Designing a minibinder for a methylated-DNA--protein-cysteine methyltransferase from Hyphomicrobiales

Target sequence: MNGHHIFETEFGFCGAGWSDAGLTHFVLPMPHPGGATERLAKHMPASAARMPTGAINDLIAAATRYFAGNREDFSHYPVDLSGQSPFHTSLYLTMRELAYGETTTYGMLCAKVGHPTATRETGVAMGRNPMPLIIPCHRVLAAGGRIGGFSAHGGLDTKRRMLALENARSPNPISDQASFSF

Starting binder, 73 residues: DEFEELIRAMLKALGEDVDPDRFIAFLRRILRENGVSPEDFVRRADAASPEKFERFIEELIFEFYSYLEEQNQ

Modelled complex:
Amino acid sequence: MNGHHIFETEFGFCGAGWSDAGLTHFVLPMPHPGGATERLAKHMPASAARMPTGAINDLIAAATRYFAGNREDFSHYPVDLSGQSPFHTSLYLTMRELAYGETTTYGMLCAKVGHPTATRETGVAMGRNPMPLIIPCHRVLAAGGRIGGFSAHGGLDTKRRMLALENARSPNPISDQASFSF
Amino acid sequence: DEFEELIRAMLKALGEDVDPDRFIAFLRRILRENGVSPEDFVRRADAASPEKFERFIEELIFEFYSYLEEQNQ
Repeated sequence: MNGHHIFETEFGFCGAGWSDAGLTHFVLPMPHPGGATERLAKHMPASAARMPTGAINDLIAAATRYFAGNREDFSHYPVDLSGQSPFHTSLYLTMRELAYGETTTYGMLCAKVGHPTATRETGVAMGRNPMPLIIPCHRVLAAGGRIGGFSAHGGLDTKRRMLALENARSPNPISDQASFSF
Repeated sequence: DEFEELIRAMLKALGEDVDPDRFIAFLRRILRENGVSPEDFVRRADAASPEKFERFIEELIFEFYSYLEEQNQ
């Protein structure tokens, strides 16, 4: 049975949506709980508001700690990617291997999944990410090492703040230098 | 316009089926946000190796497709 839950963090209100197989959706912090509810309802119209249990409850607790500035590993929580194409599944699973404070580029990610010329499909998968944070799209930098776009899931401000959290706890911190070098 | 001619030529050379007008508008916004004039961008492209410039445009196309899809969410 599909469920969802809205919860408060220091960055604002997040949402989690799941199936019997695992997490399916995550909403990055919104200013109000109604915003997170509306976004989940758009993508999970048949889900019911439920109290999370088991691994989903543990994930929500970890997300709460993450937004409080703690290092957290989301790579082991169950996710349900059954609604995704084989390419999107491969890309998302590869992205989950990016550790706290680690970054990559679109091209490096695309090559790692064995499809170095899948430009459109990679961009689409990135823009359609159903579980930001758990599938760490904020760790994929734009051309020239720029932080880049992130508008659909809390915007550039949220991406900058998430990278800043991870940079403070990283042995190799990411520089916030704007660069158009090539 | 030298900037637009450069971008249209690069998109054609890469064989990308991208709407050039929308991509150029996207790139102009990105340049403005980063304090880079189109003329300065052209100078940097002329000074760079063709391979490095090509890679940079490919990364921008990834970003552009991500942006377009985010608008649909």

The structures here are computed rather than measured, so read every effect on binding as a prediction.

1. On a budget that covers only predicted improvements, does a binder with Asn34→Asp, Glu70→Ala and Gln73→Leu qualify? It doesn't; predicted binding goes down. Asp34, in helix 2, adds a salt bridge to target Arg146, but Ala70, in helix 4, gives up hydrogen bonds to target Ser151 and packing on Phe150. At the binder's tip, Leu73 rests on target Ala152 instead of Arg128. The losses may outweigh the new bridge, though no mutation is isolated. The starting binder remains the parent sequence.

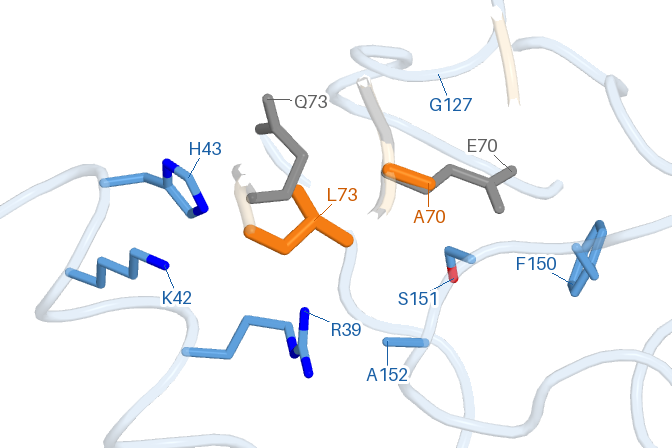
Gln73→Leu and Glu70→Ala near target Lys42, Phe150, Ser151 and Ala152, with old side chains gray, new ones orange and target residues blue. The close-ups each come from a single predicted structure, whose polar contacts are dashed; some don't hold up in repeat predictions, and the text doesn't count them.

2. Is Glu59→Asp predicted to improve binding, or is it a liability? It's a liability in this model, and is dropped. Glu59, in helix 4, hydrogen-bonds to the target backbone at Tyr106 and Gly107. Aspartate keeps only the Gly107 bond, and binder Phe62 loses its packing on Gly107. In these surroundings, the shorter acid seems to lack the reach.

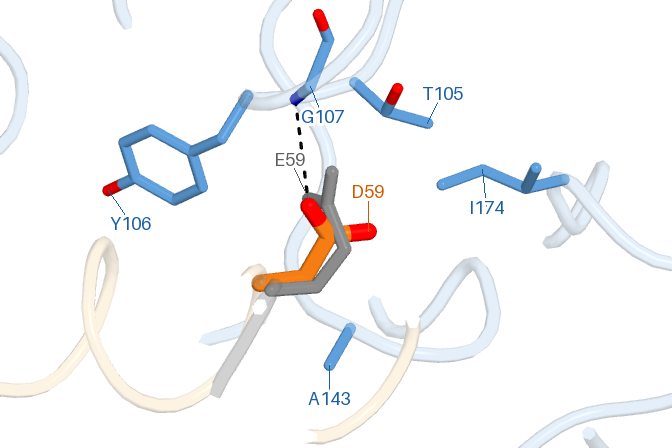
Glu59→Asp beside target Tyr106, Gly107 and Ala143.

3. Are Glu59→Lys, Glu69→His and Gln73→Leu expected to let the binder engage the target more strongly? No, far less strongly, and the parent sequence stays. The variant cannot be placed reliably, so its contacts are unknown. Lysine cannot accept hydrogen bonds from the target backbone as Glu59 can, and His69, in helix 4, removes the charge that pairs with target Arg128. Either could contribute.

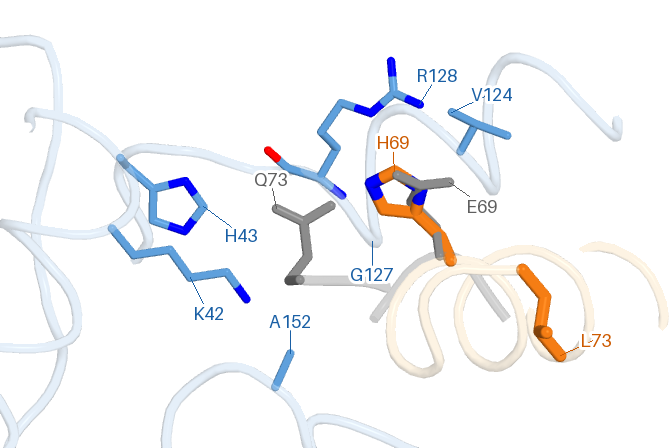
Glu69→His and Gln73→Leu, overlaid on the earlier design's pose, near target Lys42, Val124 and Arg128.

4. Does Asn34→Glu improve predicted binding to the target? Yes, and it enters the parent sequence. Asn34 lies against target Phe180. Glutamate keeps that contact, reaches target Arg146 and hydrogen-bonds to Ser179. Binder Ile30 also meets Arg146, while binder Val36 leaves Phe180. A longer, acidic side chain plausibly suits this spot beside an arginine, and later models of the parent sequence show a salt bridge between them.

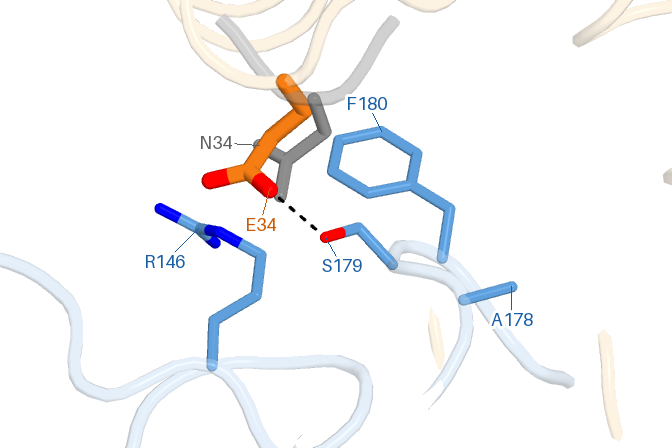
Asn34→Glu with target Arg146, Ser179 and Phe180.

5. What is the expected affinity change for the Phe62→Ser variant? An increase, so Ser62 is carried forward. The phenylalanine, in helix 4, packs against target Tyr106, Gly107, Cys110, Thr119 and Thr122. Serine keeps the Tyr106 contact and hydrogen-bonds to the Thr119 backbone. Binder Glu63 now meets Tyr106, and binder Glu59 trades its bond to the Tyr106 backbone for one to target Thr105. A small polar residue may let the helix settle better, even though it covers less surface.

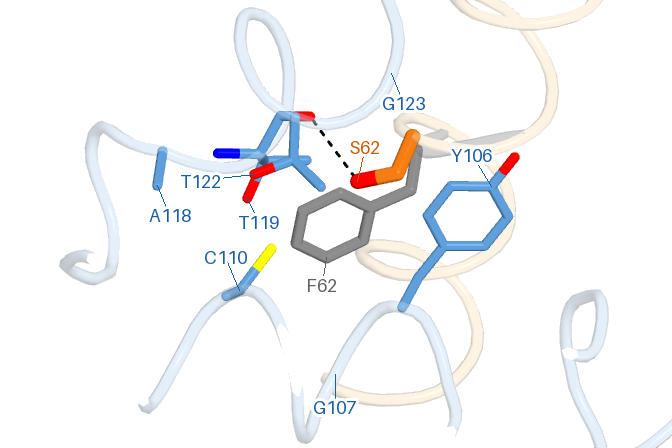
Phe62→Ser among target Tyr106, Cys110, Thr119 and Thr122.

6. Can I order Glu58→Tyr without expecting to lose binding? Yes, predicted binding holds about steady, but with no clear gain the parent sequence keeps Glu58. This helix 4 residue only grazes target His115 and Thr119. Tyrosine rests against Thr119, a contact that may be too peripheral to matter.

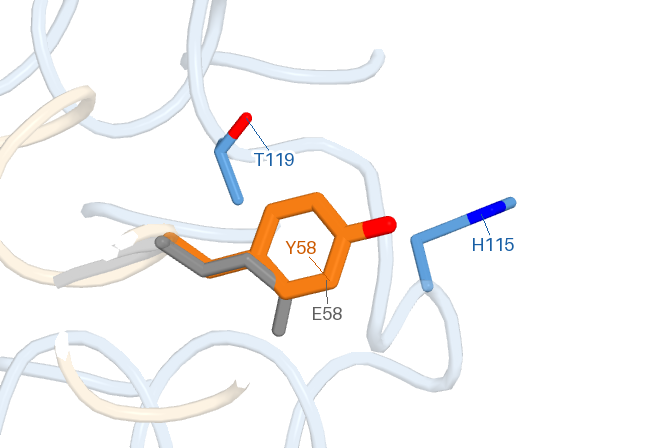
Glu58→Tyr near target His115 and Thr119.

7. With funds only for predicted gains, does the combination of Phe53→Tyr, Leu60→Tyr and Glu69→Leu make the cut? It doesn't; predicted binding falls sharply, and the variant is set aside. No dependable pose emerges. In the parent sequence, these helix 4 positions contact target Phe182, Ala143 and Arg128, respectively. The tyrosines might crowd nonpolar contacts, and leucine cannot form Glu69's salt bridge, but the effects cannot be separated.

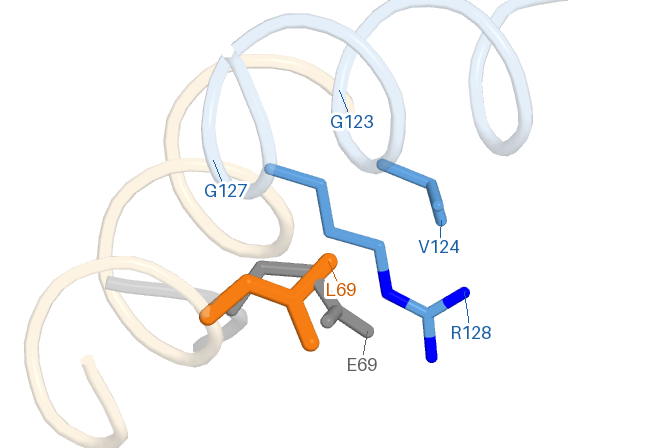
Glu69→Leu near target Val124, Gly127 and Arg128.

8. Do Glu34→Lys, Ile61→Phe and Glu63→Arg improve modeled binding, or are they a liability? Together they are a large predicted liability, and none is kept. The model finds no convincing placement. Binder Glu34 and Glu63 both form salt bridges with target Arg146, so making them positive probably turns attraction into repulsion. The larger side chain at binder position 61, beside target Thr119, could also play a part.

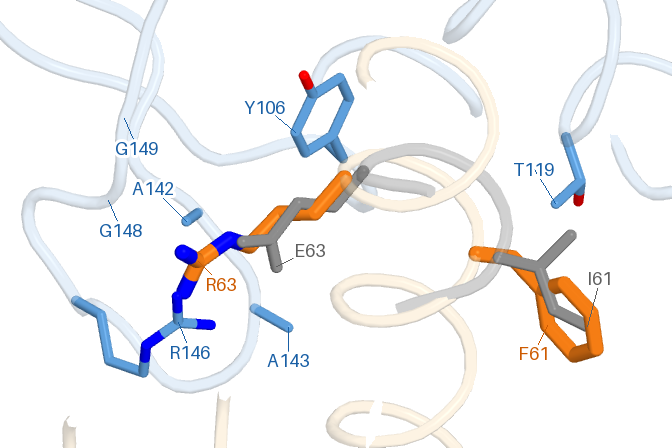
Glu63→Arg and Ile61→Phe, overlaid on the earlier design's pose, near target Thr119, Ala143 and Arg146.

9. Will Ile30→Val, Leu60→Met and Ser66→Gln let the modeled binder engage the target more strongly? Yes, more strongly, and all three join the parent sequence. Gln66, in helix 4, gives up serine's bond to the target Gly127 backbone, but hydrogen-bonds to Tyr106 and packs on Met126. Val30 stays on target Phe180 while leaving Arg146, and Met60 keeps the contact with target Ala143. Binder Glu59 loses its bonds to target Thr105 and Gly107. Glutamine's longer reach is a tempting explanation, but the gain belongs to the set.

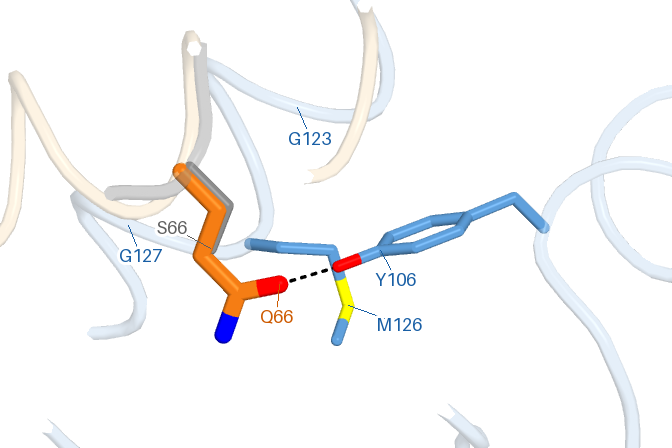
Ser66→Gln with target Tyr106, Gly123, Met126 and Gly127.

10. Does Ser62→His improve computed binding to the target? No, it makes predicted binding much worse, so serine stays. Histidine keeps the bond to the target Thr119 backbone and adds packing on Thr119 and Thr122. Its neighbors shift: binder Glu59 bonds to the target backbone at Tyr106 and Gly107 instead of Gly144, and binder Glu63 leaves target Ala142. These contacts alone don't explain so large a drop. Since serine also outperforms phenylalanine, a ring probably fits poorly here.

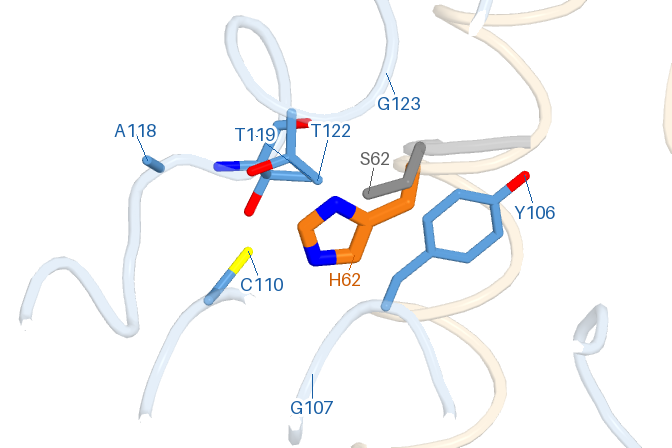
Ser62→His among target Tyr106, Thr119 and Thr122.

11. What affinity change is expected from Glu16→Gln, Leu27→Val and Glu59→Asp? An increase, and this variant becomes the parent sequence. Position 16, in a binder loop, only brushes target Thr119 either way, and position 27, in helix 2, has no lasting target contact. Asp59 still packs on target Tyr106 and Ala143, but bonds to the backbone of Gly107 instead of Gly144. The same mutation lowers predicted binding in trial 2. Changed neighbors, including Ser62, may now suit it, or the other two mutations may supply the gain.

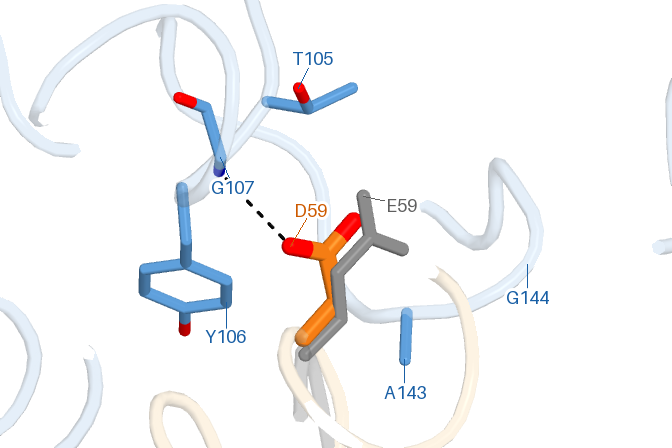
Glu59→Asp beside target Tyr106, Gly107, Ala143 and Gly144.

12. Can I order Arg55→Ser, Phe56→Gln and Tyr65→Glu without worrying about predicted binding? No, it drops steeply, and these helix 4 mutations are discarded. Phe56 nestles against target Ala143, Gly144, Phe180 and Phe182. Glutamine loses Phe180, though it bonds to the target Ser181 backbone. Glu65 gains a salt bridge with target Arg120 but loses Val124, and Ser55 scarcely reaches the target. Binder Ala45 and Met60 also come away from target Phe182 and Ala143, respectively. The new polar contacts seem a poor exchange for aromatic packing.

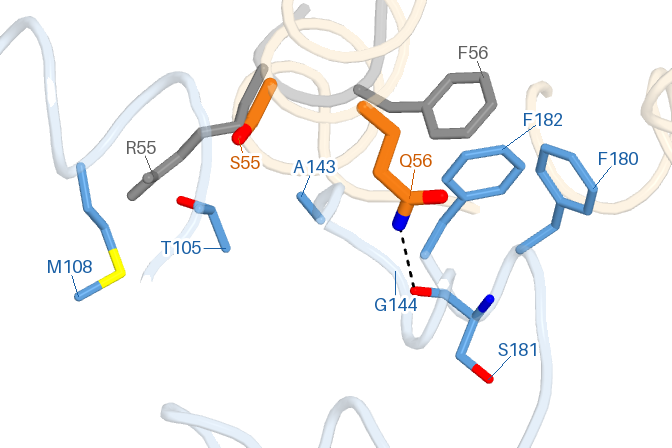
Phe56→Gln and Arg55→Ser near target Ala143, Phe180, Ser181 and Phe182.

13. If only a predicted improvement justifies the cost, does Lys52→Arg qualify? It doesn't; predicted binding is essentially flat, and Lys52 stays. Both side chains lie against target Phe182 from helix 4. They share a positive charge and a long hydrocarbon stem, which probably makes them interchangeable here.

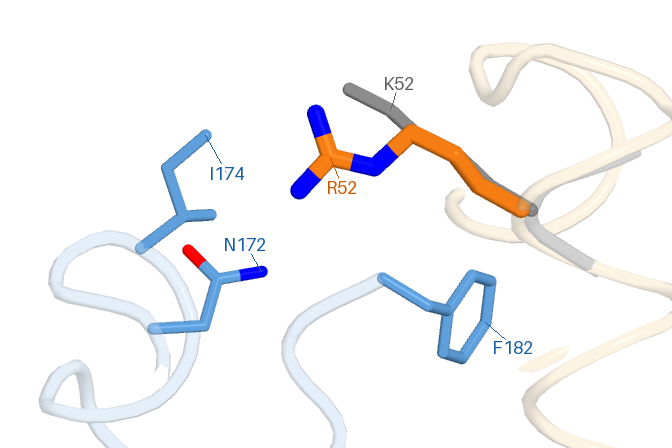
Lys52→Arg beside target Phe182.

14. Are Phe53→Met, Asp59→Trp and Glu69→Gln predicted to help binding, or are they a liability? They are a severe liability in the model, so the parent sequence is unchanged. The binder has no trustworthy pose. The mutations remove a ring that touches target Phe182, put bulk where Asp59 bonds to the target Gly107 backbone, and neutralize the partner of target Arg128. Any of these could contribute.

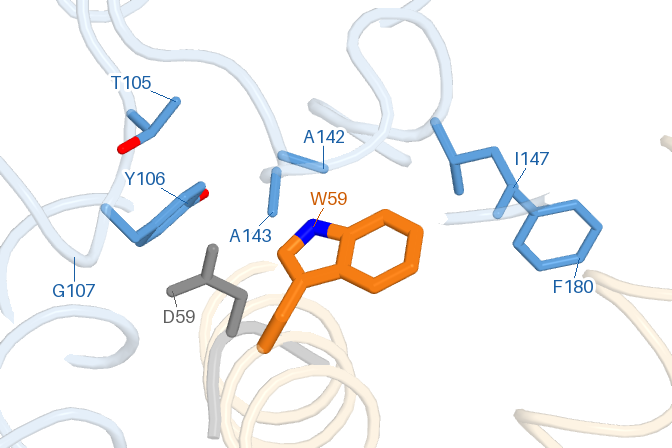
Asp59→Trp near target Tyr106, Gly107 and Ala143.

15. Should Val30→Trp, Glu34→Tyr and Gln66→Arg let the binder engage the target more strongly in the model? No, less strongly, and they are not adopted. Trp30 reaches target Ala143 and Phe150, and Arg66 bonds to the target Cys137 backbone. However, Arg66 sits close to the like-charged target Lys159, Tyr34 leaves target Phe180, and neither Tyr34 nor binder Glu63 forms a salt bridge with target Arg146. Poorer charge pairing may outweigh the added packing.

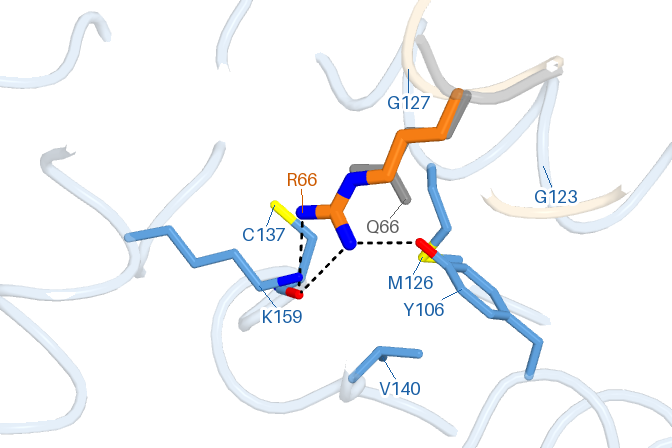
Gln66→Arg near target Tyr106, Met126, Cys137 and Lys159.

The best design is the parent sequence from trial 11, predicted to bind far better than the start and with a confidently modeled interface. It carries Glu16→Gln, Leu27→Val, Ile30→Val, Asn34→Glu, Glu59→Asp, Leu60→Met, Phe62→Ser and Ser66→Gln.

Final sequence: DEFEELIRAMLKALGQDVDPDRFIAFVRRVLREEGVSPEDFVRRADAASPEKFERFIEDMISEFYQYLEEQNQ

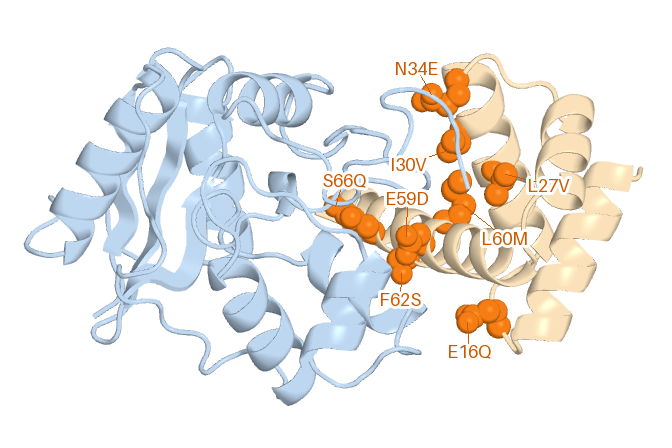
The final complex, with the target pale blue, the binder pale orange and side chains that differ from the start as orange spheres.

The predictions favor a largely nonpolar cradle for target Phe180 and Phe182, built from binder Val30, Leu31, Val36, Phe41, Ala45, Phe53, Phe56 and Met60, with Arg44 bonding to the Phe180 backbone. They also favor acids at binder positions 34 and 63, facing target Arg146, and at 69, facing target Arg128. Around target Tyr106, they favor an acid at binder position 59, whose best length may depend on its neighbors, a small serine at 62 and a neutral glutamine at 66. Binder Tyr65 covers target Arg120, Gly123 and Val124, while positions 52 and 58 tolerate the substitutions tried.

The models argue against rings at binder position 62. They also discourage removing or reversing the interface acids, swapping Phe56 and Tyr65 for nonaromatic polar residues, and placing a positive charge near target Lys159, although those warnings come from combined mutations and are less certain.